Editing an antibody Fv against a GIN domain-containing protein

The target is a GIN domain-containing protein from Acinetobacter junii: GYYLSMILFCMLAAGNINLSGRIKNVDAKLSGTGTINLKNLICDIATLKLSGVGTIKSHVIESVTAKVSGVGDIKIYGNPIERNVSKSGLGKIKFK

The starting Fv, numbered sequentially along each chain, is: VH: QVQLQESGPGLVAPSQSLSITCTVSGFSLTSYDVNWVRQPPGKGLEWLGMIDDDGDIDYNSALKSRLSISKDNSKSQVFLKMNSLHTDDTARYYCAREDSSGNGYWGQGTTLTVSS VL: DIVLTQSPASLSASVGETVTITCRASGNIYNELAWYQQKQGKSPQLLVYYATALADGVPSRFSGSGSGTQYSLKINSLQPDDFGSYYCQHFFAVPDTFGGGTKLEIK

Co-folded model of the target and the binder:
């Protein structure tokens, strides 16, 4: 179902998503303000985009594509083999 | 005013354990990452590990089996423990607050000597 | 692990000269790099963060530059107080390794 594609709307209030489990694909976008905490949701492939303000955490074991154009942090756990990183502005992408 | 201060035993015998406490003031441990760094006499800086604002811990992989980092947010204290000490662990040990991809505030450091 | 290679390991220069210290990363660190000065017997002090931003209170004769895998710290018009050791550190991927250091001696 929807665990293959995750779109978070944190545009109006501080919103927090905290999920756990195992899934193949994650698509997470933070365009508002808040935290998307998926460090306990282990996935094979993730696409992570932070254009707002806040933090995305994701546990990825094969491939990650991460883009920061806003202010805040993307933290990537799981030591994925394939890493595609794109960064503009003052945001930070860190492999944990 | 941001301050960090390390407190440790000074002298320890080989094979014993080390405990160092970093006491912080002027900021909350729930808002900033704290790093542990050491420097053997006459040598460069070595990153040991960190504990972030959320409580996640990362270790230098070469030392991971012997290191433990923890904190008590209510007491404004960060703890470094190291087991099975060798004479090579002789160094000055620092805690530092990380700001925006840089350690902006450092303690004075505390010297550990590992000797029989 | 990302390895930071600083060069030179040591350097002698006269007051008034301009010197440049380099830090090369084994992989892209996306400007997540800091420079520190450490005077004999003292704690390190942050000079530059985000590769190019001067820390508060640092004289403008210090400047950081670079991107990708190659970064530099430049000291214009060396002063006697600038002698000591200089280190780079990255913050992109754990472990947050330091460069090997550069010892700057003023003639």
């Amino acid at each position: 179902g929807y665990y293959l594609s995750m779109i978070l709307f944190c545009m109006l209030a501080a919103g927090n998503i905290n999920l756990s489990g195992r899934i193949k694909n994650v698509d997470a976008k933070l365009s508002g303000t808040g935290t998307i905490n998926l460090k306990n949701l282990i996935c094979d492939i993730a696409t992570l985009k932070l254009s707002g303000v806040g933090t995305i955490k994701s546990h990825v074991i094969e491939s990650v594509t991460a883009k920061v154009s806003g202010v805040g942090d993307i933290k990537i756990y799981g030591n994925p083999i394939e890493r595609n990183v794109s960064k503009s502005g003052l945001g930070k992408i860190k492999f944990k | 005013q941001v301050q960090l201060q390390e407190s440790g035993p000074g002298l320890v015998a080989p094979s014993q354990s080390l405990s160092i406490t970093c006491t912080v003031s002027g900021f909350s441990l729930t808002s900033y990452d704290v790093n542990w760094v050491r420097q053997p006499p006459g040598k460069g800086l070595e990153w040991l590990g960190m504990i972030d604002d959320d409580g996640d811990i990362d270790y230098n992989s070469a030392l991971k089996s012997r290191l433990s980092i923890s904190k008590d947010n209510s007491k404004s204290q960060v703890f470094l423990k190291m087991n099975s000490l060798h004479t090579d662990d002789t160094a000055r040990y620092y805690c530092a607050r990380e700001d925006s991809s840089g350690n902006g505030y450092w303690g004075q450091g505390t010297t550990l000597t590992v000797s029989s | 692990d990302i390895v930071l290679t600083q060069s030179p390991a040591s350097l002698s220069a006269s007051v008034g000269e301009t010197v440049t210290i380099t830090c090369r990363a084994s992989g892209n660190i996306y400007n997540e790099l800091a420079w520190y000065q450490q005077k004999q017997g003292k704690s390190p002090q942050l000079l530059v963060y985000y590769a190019t931003a001067l820390a508060d209170g640092v004289p403008s004769r210090f400047s950081g530059s670079g991107s990708g895998t190659q970064y530099s710290l430049k000291i214009n018009s060396l002063q006697p107080d600038d002698f000591g050791s200089y280190y780079c550190q990255h913050f992109f991927a754990v472990p947050d390794t330091f460069g090997g250091g550069t010892k700057l001696e003023i003639k």

Every structure and binding outcome here comes from prediction, not measurement.

What happens to binding if we go with VH D52N, VH D54Y and VL F92L?

Result: Predicted binding gets much weaker than in the parent, our starting design. The two CDR-H2 aspartates give up salt bridges to the target's Lys57, Lys75 and Lys96. VL Leu92 keeps its hold on target Phe95 but, unlike phenylalanine, misses Val85 and Ile93. Lost charge and lost packing may both matter.

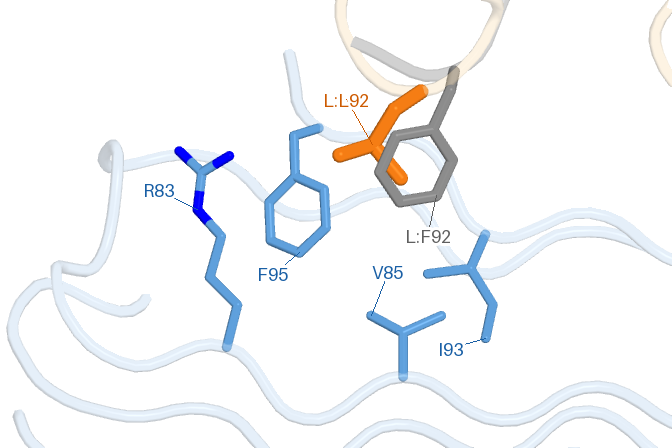
VL F92L near Val85, Ile93 and Phe95, with the old side chain gray, the new one orange and target residues blue. Throughout, dashed lines are the polar contacts of just the one model drawn; only those that persist from model to model count as bonds in the text.

Is the variant with VL Y30D, E32D and V94E a gain or a loss?

Result: Seemingly a large loss in predicted binding. VL Glu94 gains a salt bridge to target Lys96, while VH Asp52 loses its own. The smaller VL Asp30 and Asp32 still reach target Lys87 but stop packing against Val85 and Lys92, respectively. Extra charge apparently cannot make up for this.

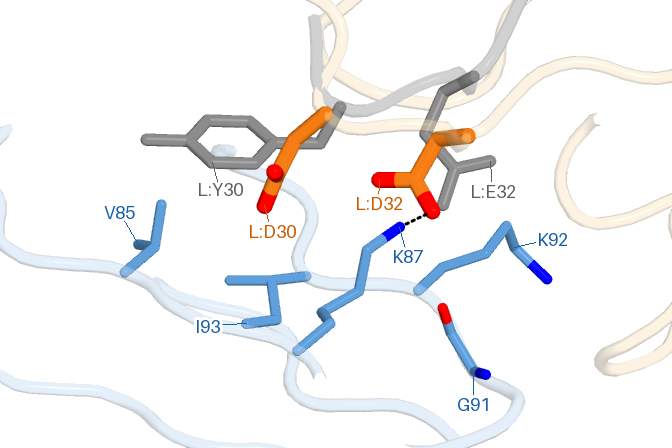
VL E32D and Y30D beside the target's Val85, Lys87 and Lys92.

True or false: the variant with VH D53I and VL Y50W binds less tightly than the parent.

Result: False; predicted binding is roughly equal, and the parent stays. VH Asp53 only grazes target Lys75, so isoleucine has little to lose. VL Trp50 keeps the hydrogen bond to the backbone of target Leu90 and adds packing there, without a net benefit.

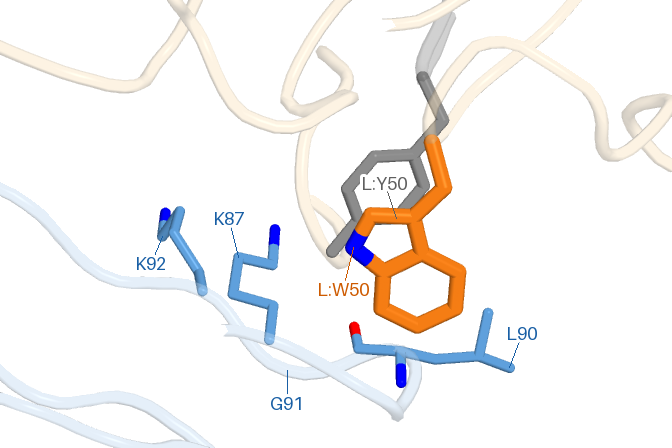
VL Y50W with the target's Lys87, Leu90 and Lys92.

Would you expect VH D58I and VL Y30D to help this binder engage the target?

Result: No, they should hinder engagement badly. Isoleucine cannot replace the VH Asp58 salt bridge to target Lys96. VL Asp30 touches target Val85 this time, but loses the tyrosine's packing and backbone hydrogen bond with Lys87.

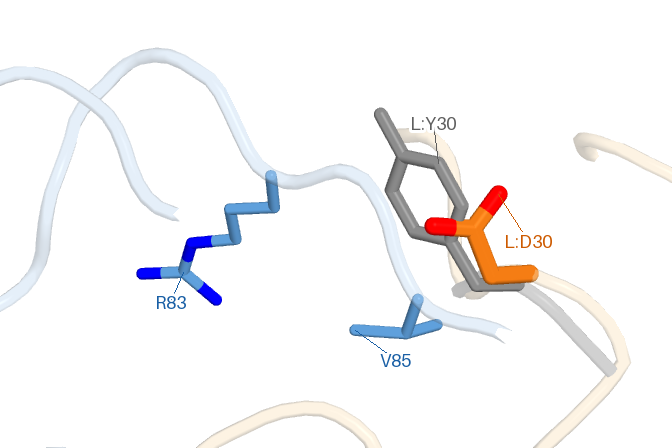
VL Y30D near target Arg83 and Val85, with the old binder laid onto the new pose.

Do VH D56A and VL F91Y make a stronger binder or a weaker one?

Result: A much weaker one is predicted. Alanine removes the VH Asp56 salt bridge to target Lys39 and hydrogen bond to Tyr77. The Fv adopts a different pose, with VL Tyr91 brushing target His59 instead of Lys92 and Lys94, so neither edit is easy to blame.

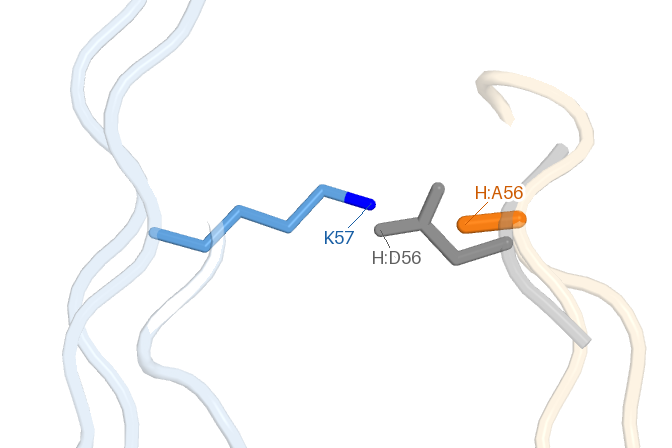
VH D56A near target Lys57, with the old binder laid onto the new pose.

Does the variant with VH D52W, VH S101W and VL F92R outperform the parent?

Result: No, it is predicted to underperform by far, with no reliable pose. Tryptophan cannot form the salt bridges of VH Asp52, and VL Arg92 puts a positive charge where phenylalanine meets a hydrophobic target patch. Either could hurt, as could the bulk of VH Trp101.

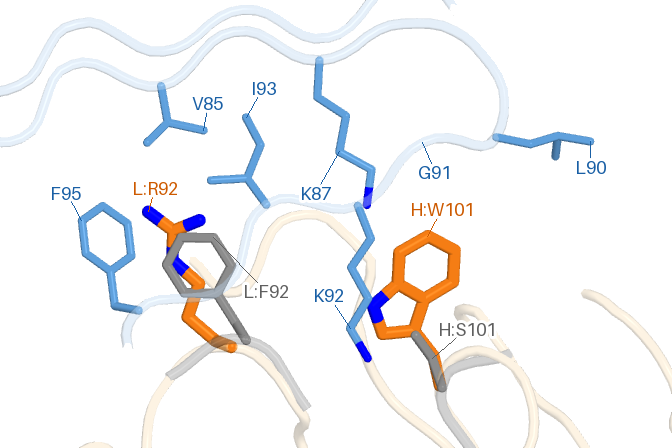
VL F92R and VH S101W laid onto the parent's pose, near target Val85, Lys92 and Phe95.

What happens to binding with VH D56S and VL Y30F?

Result: Nothing really; the prediction is roughly unchanged, so the parent stays. VH Ser56 hydrogen-bonds to target Lys39, and neighboring VH Asp54 takes over the salt bridge. VL Phe30 keeps the target Val85 packing and Lys87 backbone bond, suggesting that the tyrosine hydroxyl is dispensable.

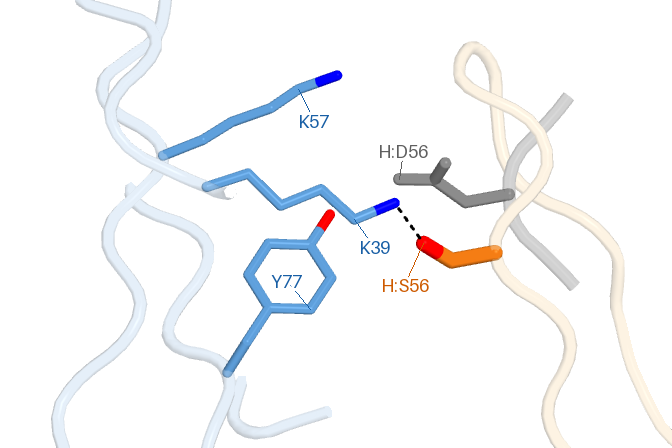
VH D56S among the target's Lys39, Lys57 and Tyr77.

Would you call VH D58E with VL D96W a gain or a loss?

Result: Seemingly a heavy loss of predicted affinity. VH Glu58 and VL Trp96 rest against target Lys96 and Lys94, respectively, without the aspartates' salt bridges. VH Glu98 also loses its bridge to target Lys92. Glutamate keeps the charge, but its extra length may misplace it.

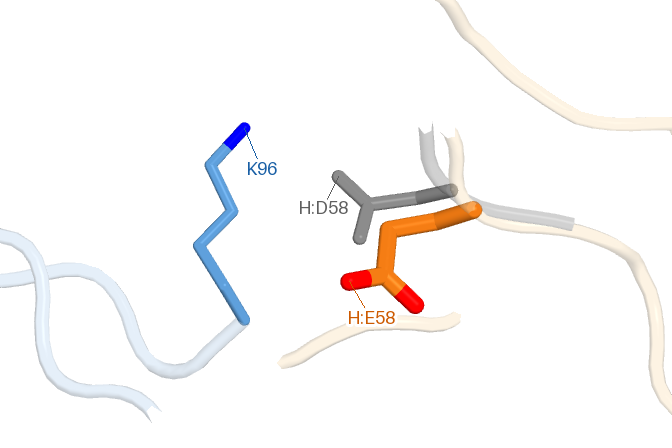
VH D58E beside target Lys96.

True or false: VH S101G, VL E32D and VL D96R together loosen binding.

Result: True; predicted binding is far looser, and no convincing pose emerges. VL Arg96 reverses a charge that pairs with target Lys94, so repulsion is plausible. Shortening VL Glu32 and removing the VH Ser101 side chain, both near target Lys92, may contribute.

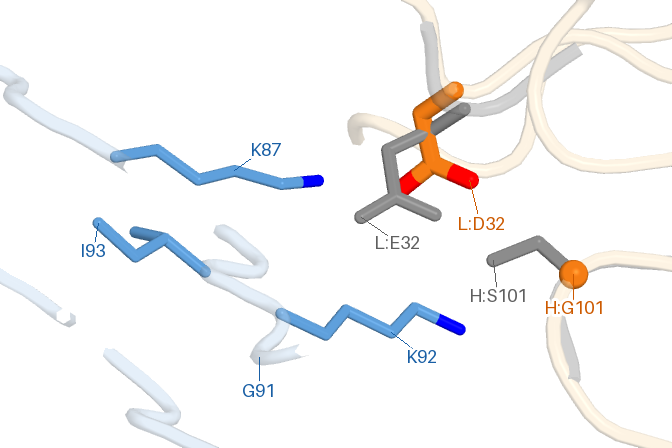
VL E32D and VH S101G laid onto the parent's pose, near target Lys87 and Lys92.

Should VL F91L and V94Y help engagement?

Result: No, they are expected to hinder it. VL Leu91 stays peripheral, while VL Tyr94 keeps its backbone bond to target Phe95 and adds packing on Lys94 and Lys96. However, VH Asp58 loses its salt bridge to Lys96 and VL Tyr30 its bond to Lys87, which may outweigh the new contacts.

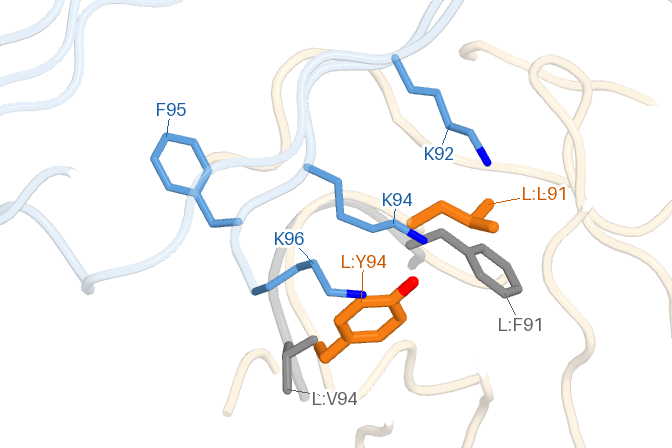
VL V94Y and F91L with the target's Lys92, Lys94, Phe95 and Lys96.

Is the variant with VH D56Y, VL Y30N and VL D96W stronger or weaker than the parent?

Result: Far weaker in the prediction, without a dependable pose. The edits remove the acids facing target Lys39 and Lys94, along with the ring that lies on Val85 and Lys87. Their effects cannot be separated here.

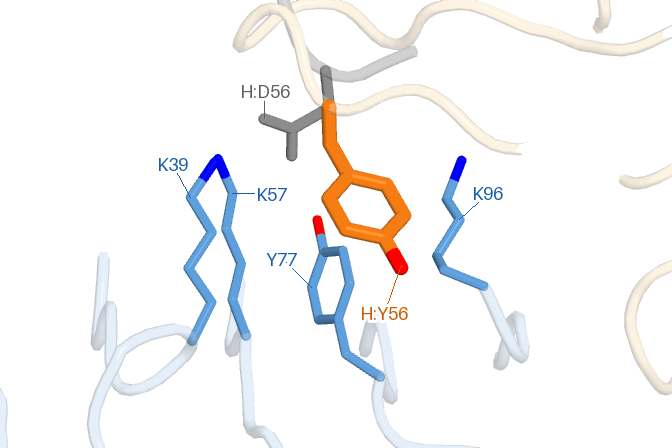
VH D56Y near the target's Lys39, Lys57, Tyr77 and Lys96.

Does the variant with VL E32L and A93V outperform the parent?

Result: No, its predicted binding falls far short, and its placement is uncertain. Leucine cannot keep the VL Glu32 salt bridge to target Lys87. Valine also adds a branched side chain between VL Phe92 and Val94, possibly disturbing their backbone bonds to target Phe95.

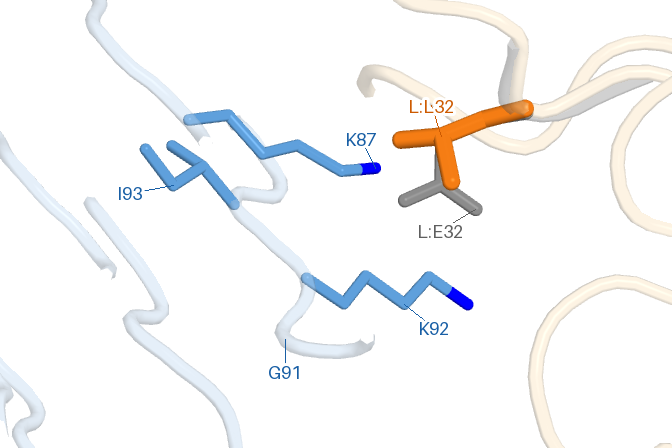
VL E32L laid onto the parent's pose, near target Lys87 and Lys92.

What happens if we go with VH D53V, VH D56A and VL Y30R?

Result: Predicted binding weakens sharply. VH Val53 makes no lasting contact, and VH Ala56 only brushes target Lys39 and Lys57. VL Arg30 still meets target Val85 but loses Lys87, perhaps repelled by its like charge. VL Phe92 also slips off Val85.

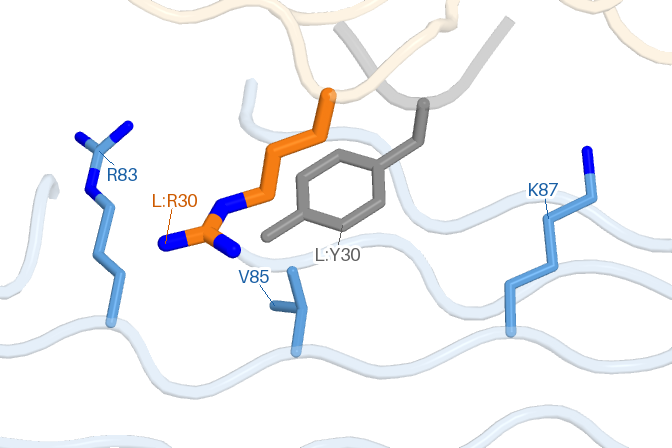
VL Y30R with the target's Arg83, Val85 and Lys87.

Is VH D56Y with VH S101H a gain or a loss?

Result: Seemingly a gain in predicted binding, and this candidate becomes the parent. VH Tyr56 packs against target Tyr77 and Lys96, while VH Asp54 picks up the salt bridge to Lys39. VH His101 goes beyond serine's glancing contact, packing on target Lys92 and hydrogen-bonding to the Leu90 backbone. Either edit may be responsible, but D56Y's earlier poor showing probably reflects its companions.

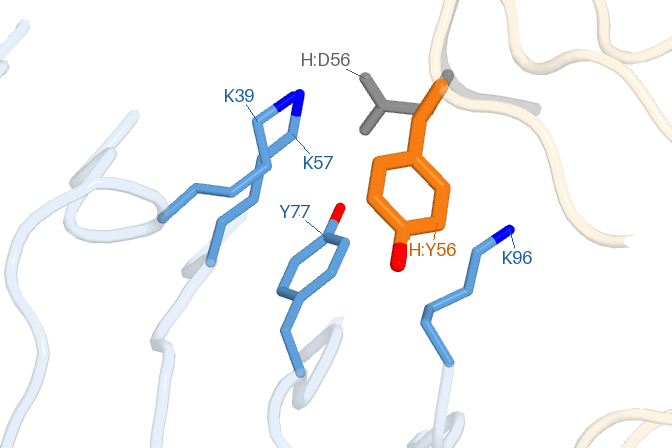
VH D56Y among the target's Lys39, Lys57, Tyr77 and Lys96.

True or false: adding VL F92L, V94L and D96S makes this parent bind less tightly.

Result: True, by a wide predicted margin, and no trustworthy pose forms. In the parent, these CDR-L3 residues grip the target strand from Lys94 to Lys96. Losing both the aromatic ring and the salt bridge to Lys94 plausibly undermines that grip.

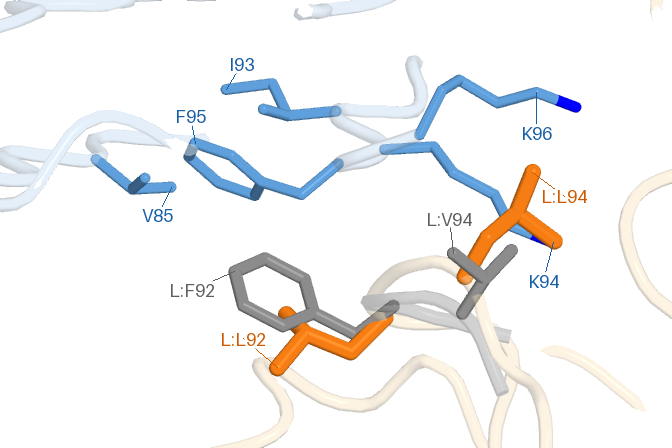
VL F92L and V94L laid onto the parent's pose, near target Val85, Phe95 and Lys96.

Would you expect VH D53E, VH N103P and VL F91S to help?

Result: Yes, they should help, and all three are kept. The longer VH Glu53 forms salt bridges to target Lys57 and Lys75, where aspartate only grazes Lys75. VL Ser91 replaces a marginal ring contact with a hydrogen bond to target Lys92, which VL Glu32 now also bridges. VH position 103 has no steady target contact before or after, so the contacts leave proline's role unexplained.

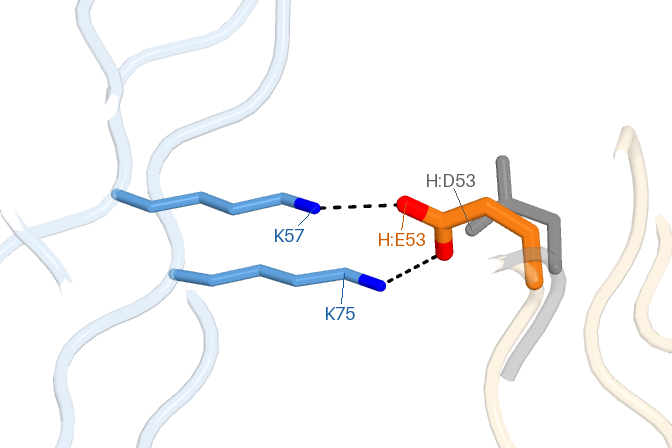
VH D53E with the target's Lys57 and Lys75.

The best design carries VH D53E, D56Y, S101H and N103P with VL F91S. It has a confidently modelled interface and is predicted to bind far better than the start: VH: QVQLQESGPGLVAPSQSLSITCTVSGFSLTSYDVNWVRQPPGKGLEWLGMIDEDGYIDYNSALKSRLSISKDNSKSQVFLKMNSLHTDDTARYYCAREDSHGPGYWGQGTTLTVSS VL: DIVLTQSPASLSASVGETVTITCRASGNIYNELAWYQQKQGKSPQLLVYYATALADGVPSRFSGSGSGTQYSLKINSLQPDDFGSYYCQHSFAVPDTFGGGTKLEIK

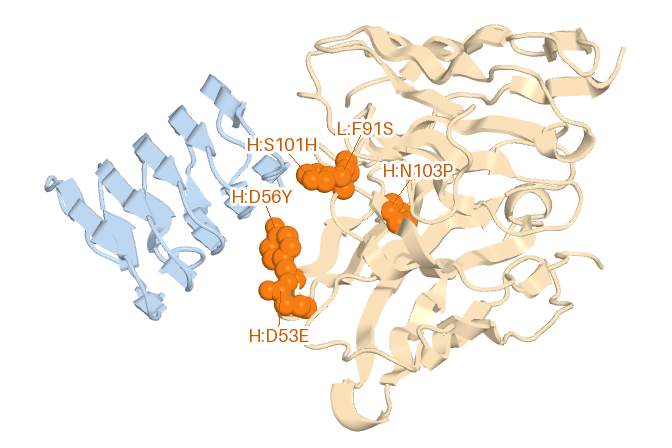
The final complex, with the target pale blue, the binder pale orange and the changed side chains as orange spheres.

The predictions favor well-placed acids against this lysine-rich surface. VH Asp33, Asp52, Glu53, Asp54 and Asp58 cover the target's Lys39, Lys57, Lys75 and Lys96. VL Glu32 and VH Glu98 cover target Lys87 and Lys92, and VL Asp96 pairs with Lys94. Length seems to matter too, with glutamate favored at VH 53 and VL 32 and aspartate at VH 58.

They also favor aromatic rings at VL 30 and VL 92 over target Val85 and Phe95, with backbone hydrogen bonds from VL Phe92 and Val94 to Phe95. Tyrosine suits VH 56 beside target Tyr77, and histidine at VH 101 and serine at VL 91 supply hydrogen bonds around the target's Leu90 and Lys92.

Since every edit comes with others, these preferences are inferences. They argue against bringing arginine near the target's lysines, replacing the rings at VL 30 and VL 92 with nonaromatic residues, or giving up a salt bridge that no neighbor can take over.